# Sequence changes in a nanobody designed against ThiS

The target was the thiamine biosynthesis protein ThiS.

Target sequence: MRITVNHEDGGSSIVESEEPIKIAEVLESLDIASSTVLAVLGETIVPHSSTITDDIEIELIVVSSGG

Starting nanobody, numbered sequentially along the chain: EVQLLESGGGEVQPGGSLRLSCAASGFTFSDYHMSWYRQAPGKQREWVSIILIGRPPYYAESVKGRFTISRDNAKNTLYLQMSSLRAEDTAVYYCARLDPENPDPFDLDYFYWGQGTLVTVKP

Backbone model:
Amino acid sequence: MRITVNHEDGGSSIVESEEPIKIAEVLESLDIASSTVLAVLGETIVPHSSTITDDIEIELIVVSSGG
Amino acid sequence: EVQLLESGGGEVQPGGSLRLSCAASGFTFSDYHMSWYRQAPGKQREWVSIILIGRPPYYAESVKGRFTISRDNAKNTLYLQMSSLRAEDTAVYYCARLDPENPDPFDLDYFYWGQGTLVTVKP
């Protein structure tokens, strides 16, 4: 399956997996610290522990800058 | 000595409306993303909504279009306006402050929680 990851700066990344994969594992494969982002699917925020079982498109929102 | 104090819960008829408030103290309120959660009897806690600094708010699918999260940074208060209430909305509602260094709204070990306010939707 193909997971499209849209970044806040306008870039996109593709992660491919033949097995179900958690969002946290997608972030790890992209070397993105889970503590720095929220994952958005469509119009909702989803847990990093959510398992992806089909092609999807997610957005990452950077949330680590407190000011 | 972070404190979050929810209020505004009560009994309401189906289709009714309530506005929940969360008074915050002990931190610089405007620096933090804030969220609402709920827990019905016998169920796991459930994320309801989040208001992000500088971003549009997000909602759980079950409440989208019916609930509105807002904040007033001058009053250090978070709000949840609930409309078109249904029996399944019956729960204790909690506000939560997200940790800017661990902002996962689903990793609740790092949150400061309020005491909760009970919302009961009666037939």
């Amino acid at each position: 399956m193909r997971i499209t990851v849209n970044h806040e700066d306008g870039g996109s990344s593709i992660v491919e997996s033949e097995e179900p994969i958690k969002i946290a594992e997608v972030l790890e494969s992209l070397d993105i610290a889970s503590s720095t982002v929220l994952a958005v699917l469509g119009e909702t925020i989803v847990p990093h522990s959510s398992t992806i079982t089909d092609d999807i498109e997610i957005e990452l929102i950077v949330v680590s800058s407190g000011g | 000595e972070v404190q979050l104090l929810e209020s505004g819960g009560g009994e309401v008829q189906p289709g009714g409306s309530l506005r929940l408030s969360c008074a915050a103290s002990g931190f610089t309120f405007s620096d933090y993303h804030m969220s609402w959660y709920r827990q019905a009897p016998g169920k796991q806690r459930e994320w309801v909504s989040i208001i992000l600094i500088g971003r549009p708010p997000y909602y759980a699918e079950s409440v989208k279009g019916r609930f509105t999260i807002s904040r007033d940074n001058a009053k250090n208060t978070l709000y949840l306006q609930m409309s078109s209430l249904r029996a399944e909305d019956t729960a204790v509602y909690y506000c939560a402050r997200l940790d800017p260094e661990n902002p996962d709204p689903f990793d609740l070990d790092y949150f400061y929680w309020g005491q909760g306010t009970l919302v009961t939707v009666k037939p």

Nothing here was measured: the structures were predicted, and the effect of each mutation was judged from how the computed interface responded.

1. The first variant carried D104Q in the nanobody's CDR3. No contacts could be assigned to D104, because the starting design had no reliable placement on the target. The modelled interaction became far stronger, and this variant became the reference, the design on which further mutations were made and against which they were compared. Q104 formed hydrogen bonds to the backbone of target S34 and V37, where a short helix leads into a strand. Glutamine reaches farther than aspartate, has no charge and can donate hydrogen bonds, which probably suited these backbone groups.

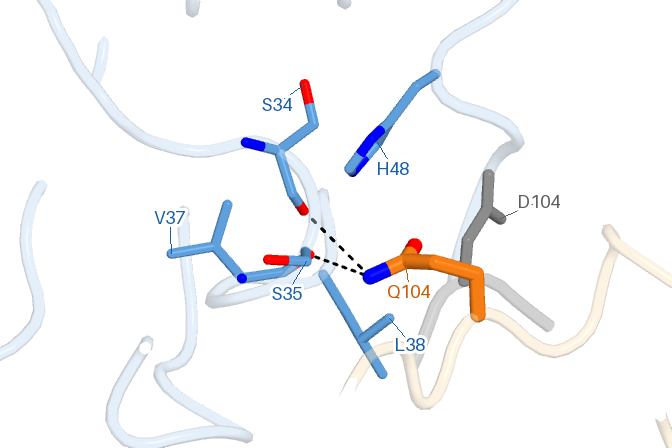
D104Q beside target S34, S35, V37, L38 and H48, with the old side chain in gray, the new one in orange and target residues in blue. The close-ups each come from a single predicted structure, whose polar contacts are dashed; some don't hold up in repeat predictions, and the text doesn't count them.

2. L52V in CDR2 was combined with Q104N. In the reference, L52 rested against target L38 and V63, while Q104 bonded to the backbone of target S34 and V37. The variant ranked far worse and was dropped. It could not be placed on the target with confidence. Each mutation shortened a side chain while preserving its chemistry, so lost reach was a plausible cause, although the two effects could not be separated.

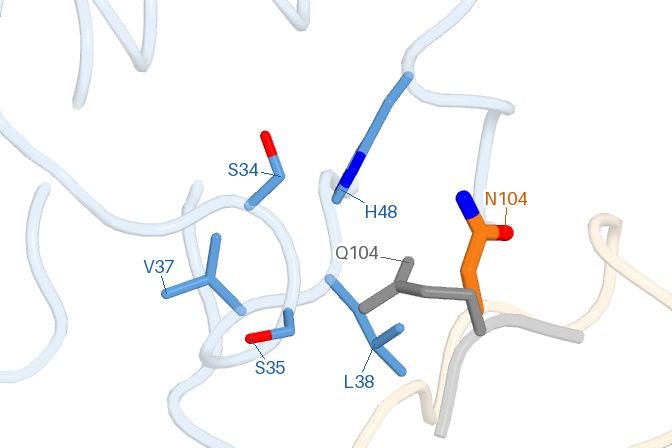
Q104N with target S34, S35, V37, L38 and H48.

3. Two adjacent CDR3 residues changed in P103F and Q104V. P103 had lain against target V63 and S64, next to the hydrogen bonds made by Q104. The pair greatly weakened the modelled interaction, and the reference stood. No dependable binding geometry emerged. Valine cannot form side-chain hydrogen bonds, and phenylalanine adds bulk while releasing proline's constraint on the loop, so either could have been responsible.

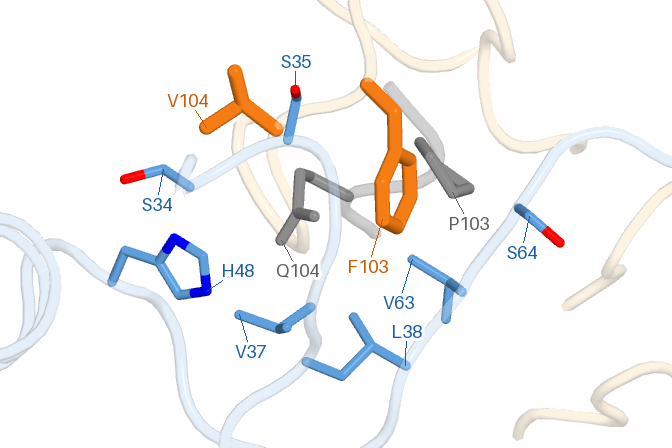
P103F and Q104V among target residues including S34, V37, V63 and S64.

4. The single mutation F106L replaced a CDR3 ring that sat against target loop residues I45, V46 and P47. This variant fell far below the reference, so F106 was retained. The prediction no longer settled on a trustworthy complex. Because leucine is also hydrophobic, the result suggested that this patch needed the size or flat face of the aromatic ring.

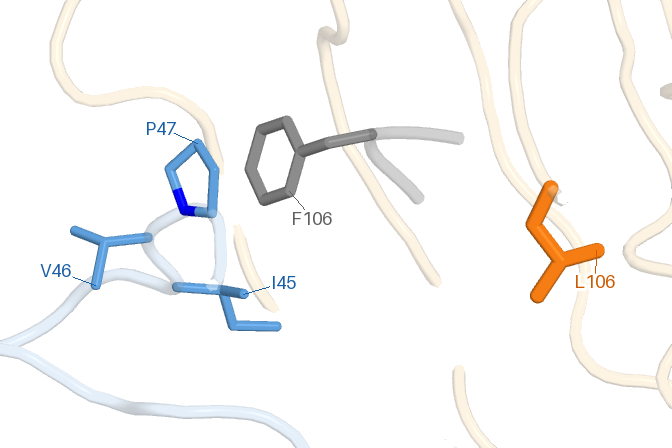
F106L with target I45, V46 and P47.

5. P103F was next paired with F106D, altering both the proline that touched target V63 and S64 and the ring that covered target I45 through P47. The modelled interaction was much weaker, and neither mutation was kept. The nanobody's position became uncertain. A carboxylate would be a poor match for the nonpolar patch beneath F106, though P103F may also have contributed.

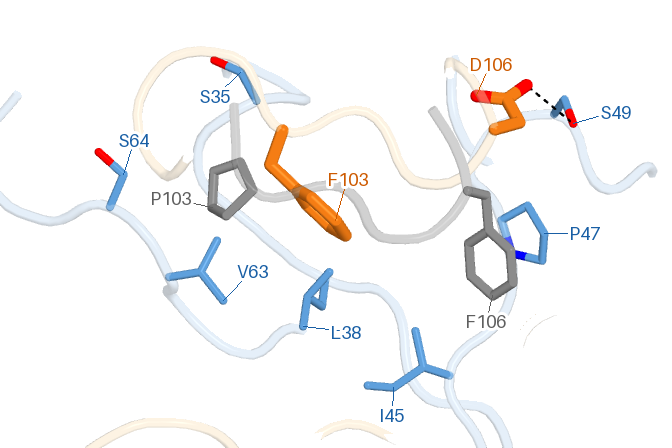
P103F and F106D among target residues including I45, P47, V63 and S64.

6. R55K exchanged one positive CDR2 residue for another. R55 had formed a salt bridge with target E8 and a hydrogen bond to the backbone of target V62. Lysine ranked better, and the variant became the reference. K55 preserved both interactions and added packing against target I61, although nanobody Y58 lost its contact with target T44. The slimmer lysine may have fitted more easily along the strand while still delivering its charge.

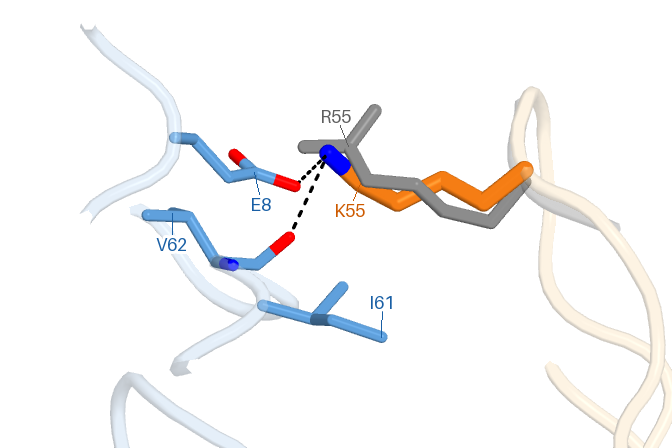
R55K with target E8, I61 and V62.

7. P100L and P105R replaced two CDR3 prolines. The backbone of P100 had made a hydrogen bond to target S64, and P105 had only grazed target L38 and I45. The result was a far worse ranking, and both prolines stayed. No reliable contacts could be read from the prediction. Removing two prolines may have loosened the loop, or the charged arginine may have been unwelcome beside two hydrophobic residues.

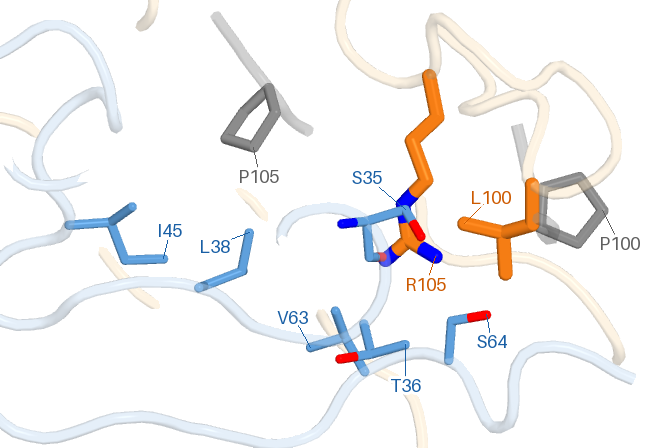
P100L and P105R among target residues including L38, I45 and S64.

8. I50Y altered a CDR2 residue that made only glancing contact with target L38 and I45. The modelled interaction weakened sharply, and the mutation was discarded. The variant had no well-defined position on the target. One likely explanation was that the space around the isoleucine could not hold a large ring with a polar hydroxyl group: light contact need not mean room to grow.

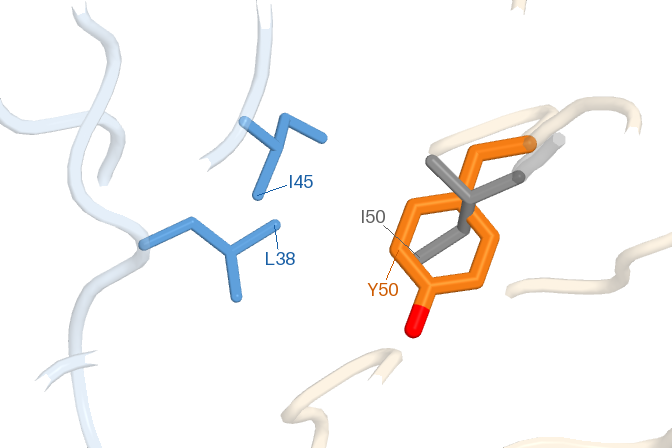
I50Y with target L38 and I45.

9. H33I in CDR1 came together with Y110H in CDR3. H33 had formed a hydrogen bond to the backbone of target V63, whereas Y110 had no consistent contact with the target. The pair strengthened the modelled interaction, and both mutations entered the reference. I33 now packed against target V63, H110 made no steady contact, and nanobody L52 lost its packing against target L38 and V63. A hydrophobic partner may have suited V63 better than the hydrogen bond did, but an indirect effect of Y110H could not be excluded.

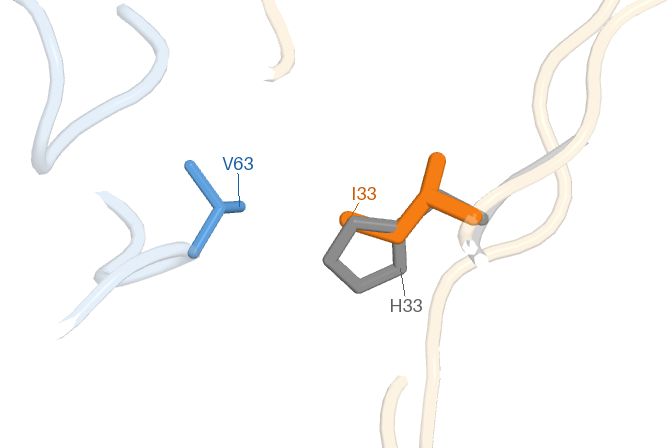
H33I with target V63.

10. E101R reversed the charge of a CDR3 residue that brushed target S35, S64, G66 and G67. The ranking was essentially unchanged, so the reference kept E101. R101 touched only S35 and S64, and lightly. With no charged target side chain among these contacts, there was probably little reason to favor either sign.

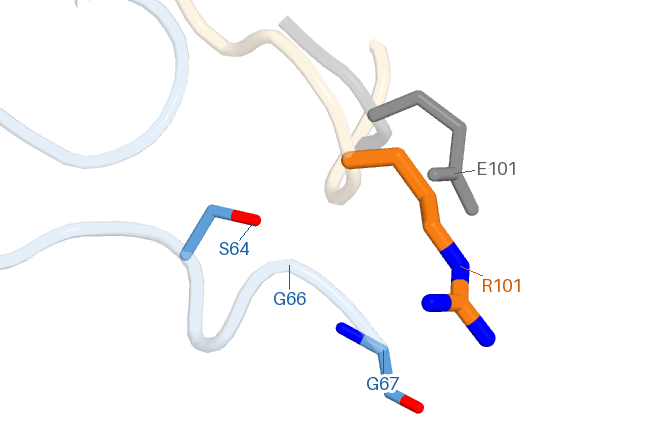
E101R with target S64, G66 and G67.

11. Y58V replaced a CDR2 tyrosine that lay against target V40 and I45. The variant ranked worse and was set aside. V58 still reached I45 and touched target T44, but no longer met V40. The smaller side chain apparently could not span the strand and the neighboring loop as the ring had.

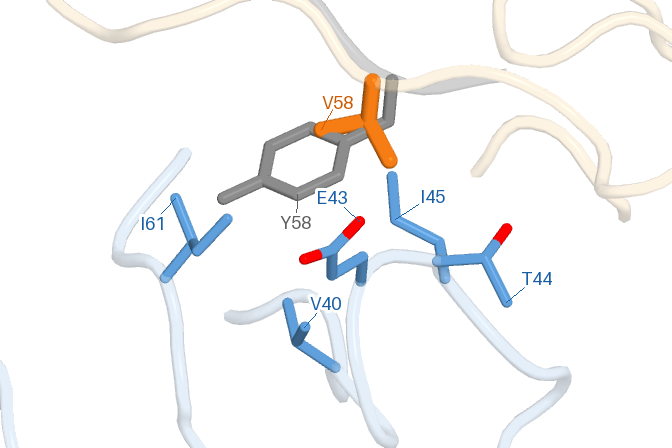
Y58V with target V40, E43, T44, I45 and I61.

12. E101D kept the negative charge but shortened the side chain that skimmed target S35, S64, G66 and G67. The modelled interaction stayed about as strong, and the reference did not change. Like arginine, aspartate retained only faint contact with S35 and S64. Together, the two variants suggested that neither length nor charge mattered much at this position.

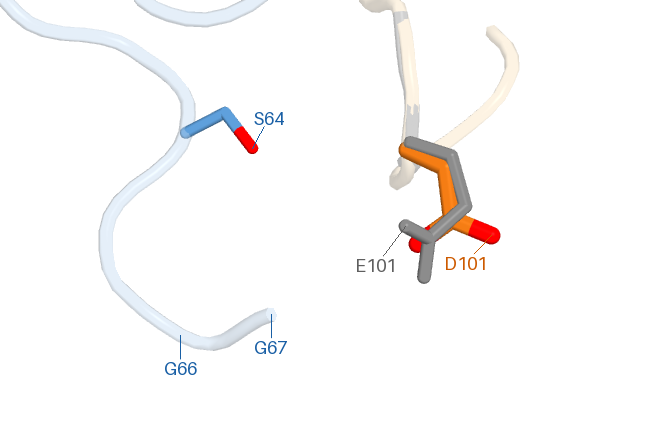
E101D with target S64, G66 and G67.

13. D109E and F111L changed two residues late in CDR3, neither of which had a persistent contact with the target. This variant ranked better and took over as the reference. The new side chains made no steady target contacts either, but nanobody P105 now packed against target L38. A small shift in the loop was a possible cause, though direct contacts did not explain the gain or show which mutation produced it.

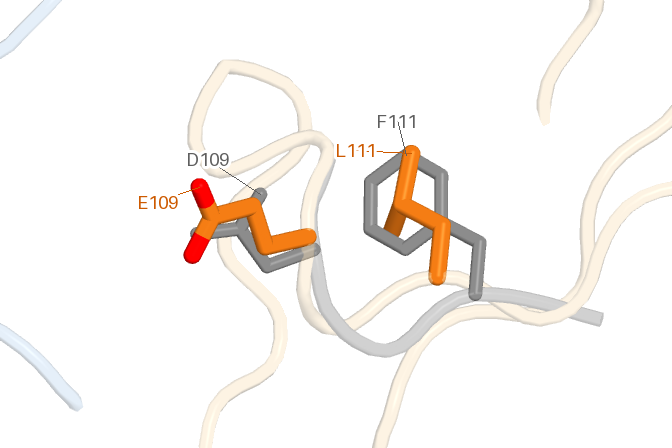
D109E and F111L in the nanobody, with no target residue near enough to be drawn.

14. N102Y put a ring at a CDR3 position where asparagine had just reached target S35. It ranked about level with the reference and was not adopted. Y102 made fuller contact with S35. Packing against a small polar residue probably offered little, showing that a closer contact need not improve a prediction.

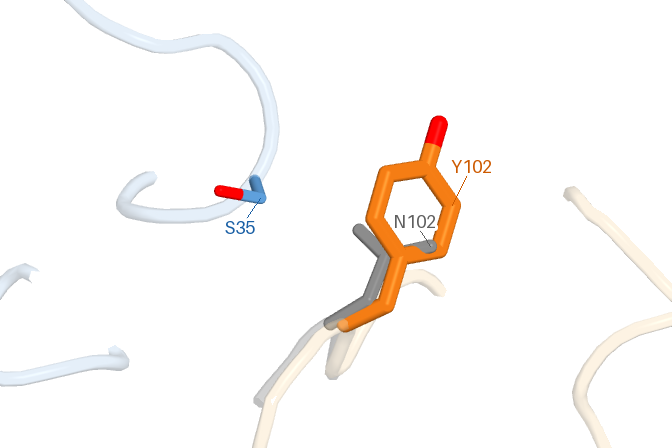
N102Y with target S35.

15. P103N and P105Y replaced the prolines on either side of Q104. P103 had rested on target V63 and S64, and P105 on target L38. A much weaker modelled interaction followed, and the reference was retained. The complex could no longer be predicted with confidence. These prolines may have both supplied packing and held Q104 in position, but neither mutation was tested alone.

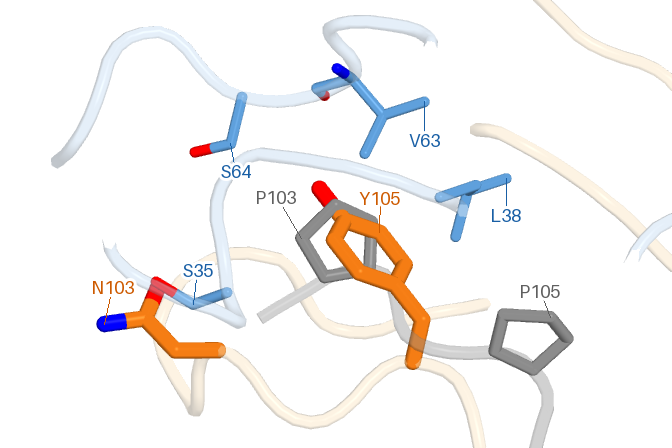
P103N and P105Y with target S35, L38, V63 and S64.

16. Q104I changed the glutamine that by now bonded to the backbone of target S34, S35 and V37 and also packed against S35. The modelled interaction weakened, so Q104 stayed. I104 preserved the packing but lost the hydrogen bonds. This single mutation supported the inference that the amide group itself was useful, beyond the removal of the original aspartate's charge.

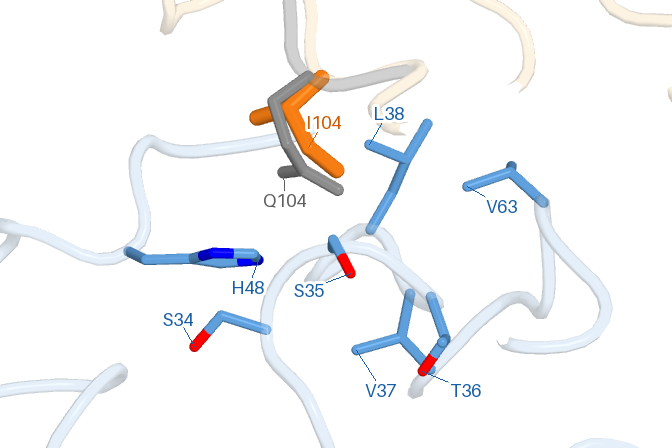
Q104I among target residues including S34, S35 and V37.

17. K55I placed a hydrophobic residue where lysine had paired with target E8, bonded to the backbone of target V62 and lain along target I61. Isoleucine ranked worse and was not carried forward. Only the contact with I61 survived. Since arginine and lysine had both made the two polar interactions, a long side chain with a positive tip appeared to matter here.

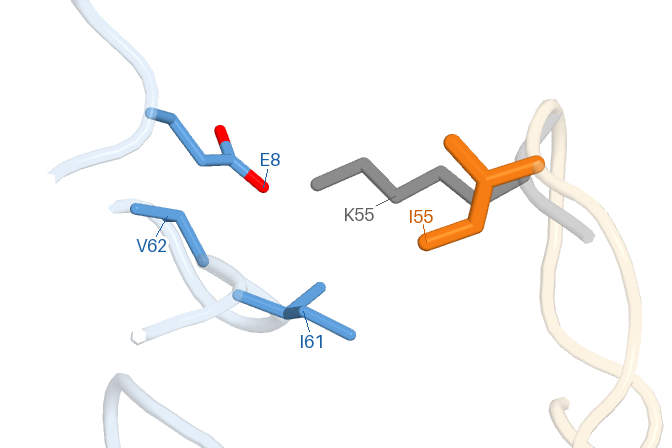
K55I with target E8, I61 and V62.

18. I50F was combined with N102Q. I50 had been in marginal contact with target L38 and I45, as had N102 with target S35. The variant ranked far worse, leaving the reference in place. F50 pressed against L38, while Q102 had no steady target contact. Given the earlier result for I50Y and the tolerance of N102Y, crowding by a ring at position 50 was the likelier cause, although this pair did not isolate it.

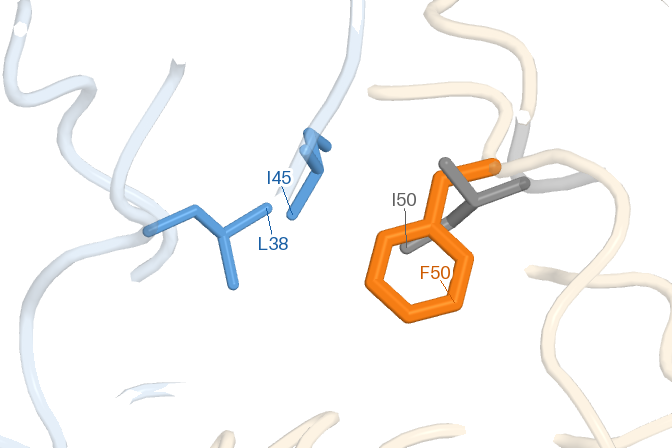
I50F with target L38 and I45.

The best design overall was variant 13, which carried H33I, R55K, D104Q, D109E, Y110H and F111L. It ranked far better than the starting nanobody, and its interface was predicted with confidence.

Final sequence: EVQLLESGGGEVQPGGSLRLSCAASGFTFSDYIMSWYRQAPGKQREWVSIILIGKPPYYAESVKGRFTISRDNAKNTLYLQMSSLRAEDTAVYYCARLDPENPQPFDLEHLYWGQGTLVTVKP

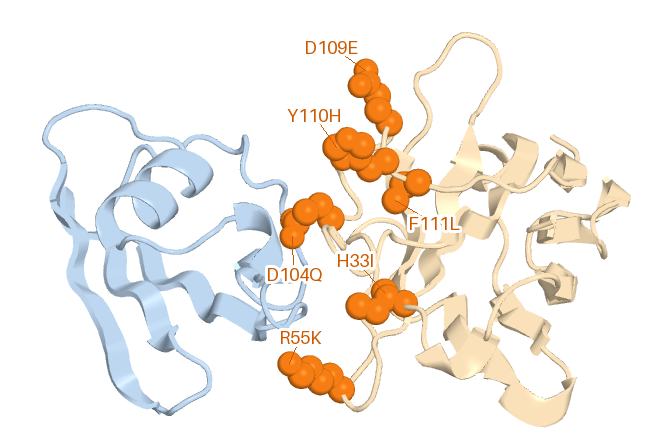
The whole final complex, with the target in pale blue, the nanobody in pale orange and the side chains that differ from the start as orange spheres.

Against ThiS, the predictions favored two polar anchors on the nanobody. One was glutamine at 104, a neutral amide long enough to bond to the backbone of target S34, S35 and V37. The other was a positive residue at 55, preferably lysine, which joined target E8, I61 and V62.

They also favored aromatic residues around target I45, with F106 covering I45 through P47 and Y58 reaching target V40, E43, T44, I45 and I61 in the final model. Compact nonpolar residues supplied further packing: I33 against target V63, P103 against V63 and S64, and P105 against L38. Three untested nanobody positions completed the interface, with framework W47 on target I45, the Y59 backbone bonded to target T44, and framework K64 in a salt bridge with target E43.

The changes to avoid, according to the predictions, were removing the polar groups at 55 or 104, replacing the rings at 58 or 106 with smaller side chains, and introducing a ring at 50. Every variant that replaced a CDR3 proline also ranked far worse, although each carried two mutations. Positions 101 and 102 tolerated the single mutations tried without benefit, while the changes at 109 to 111 appeared in better-ranked designs despite making no steady contact with the target.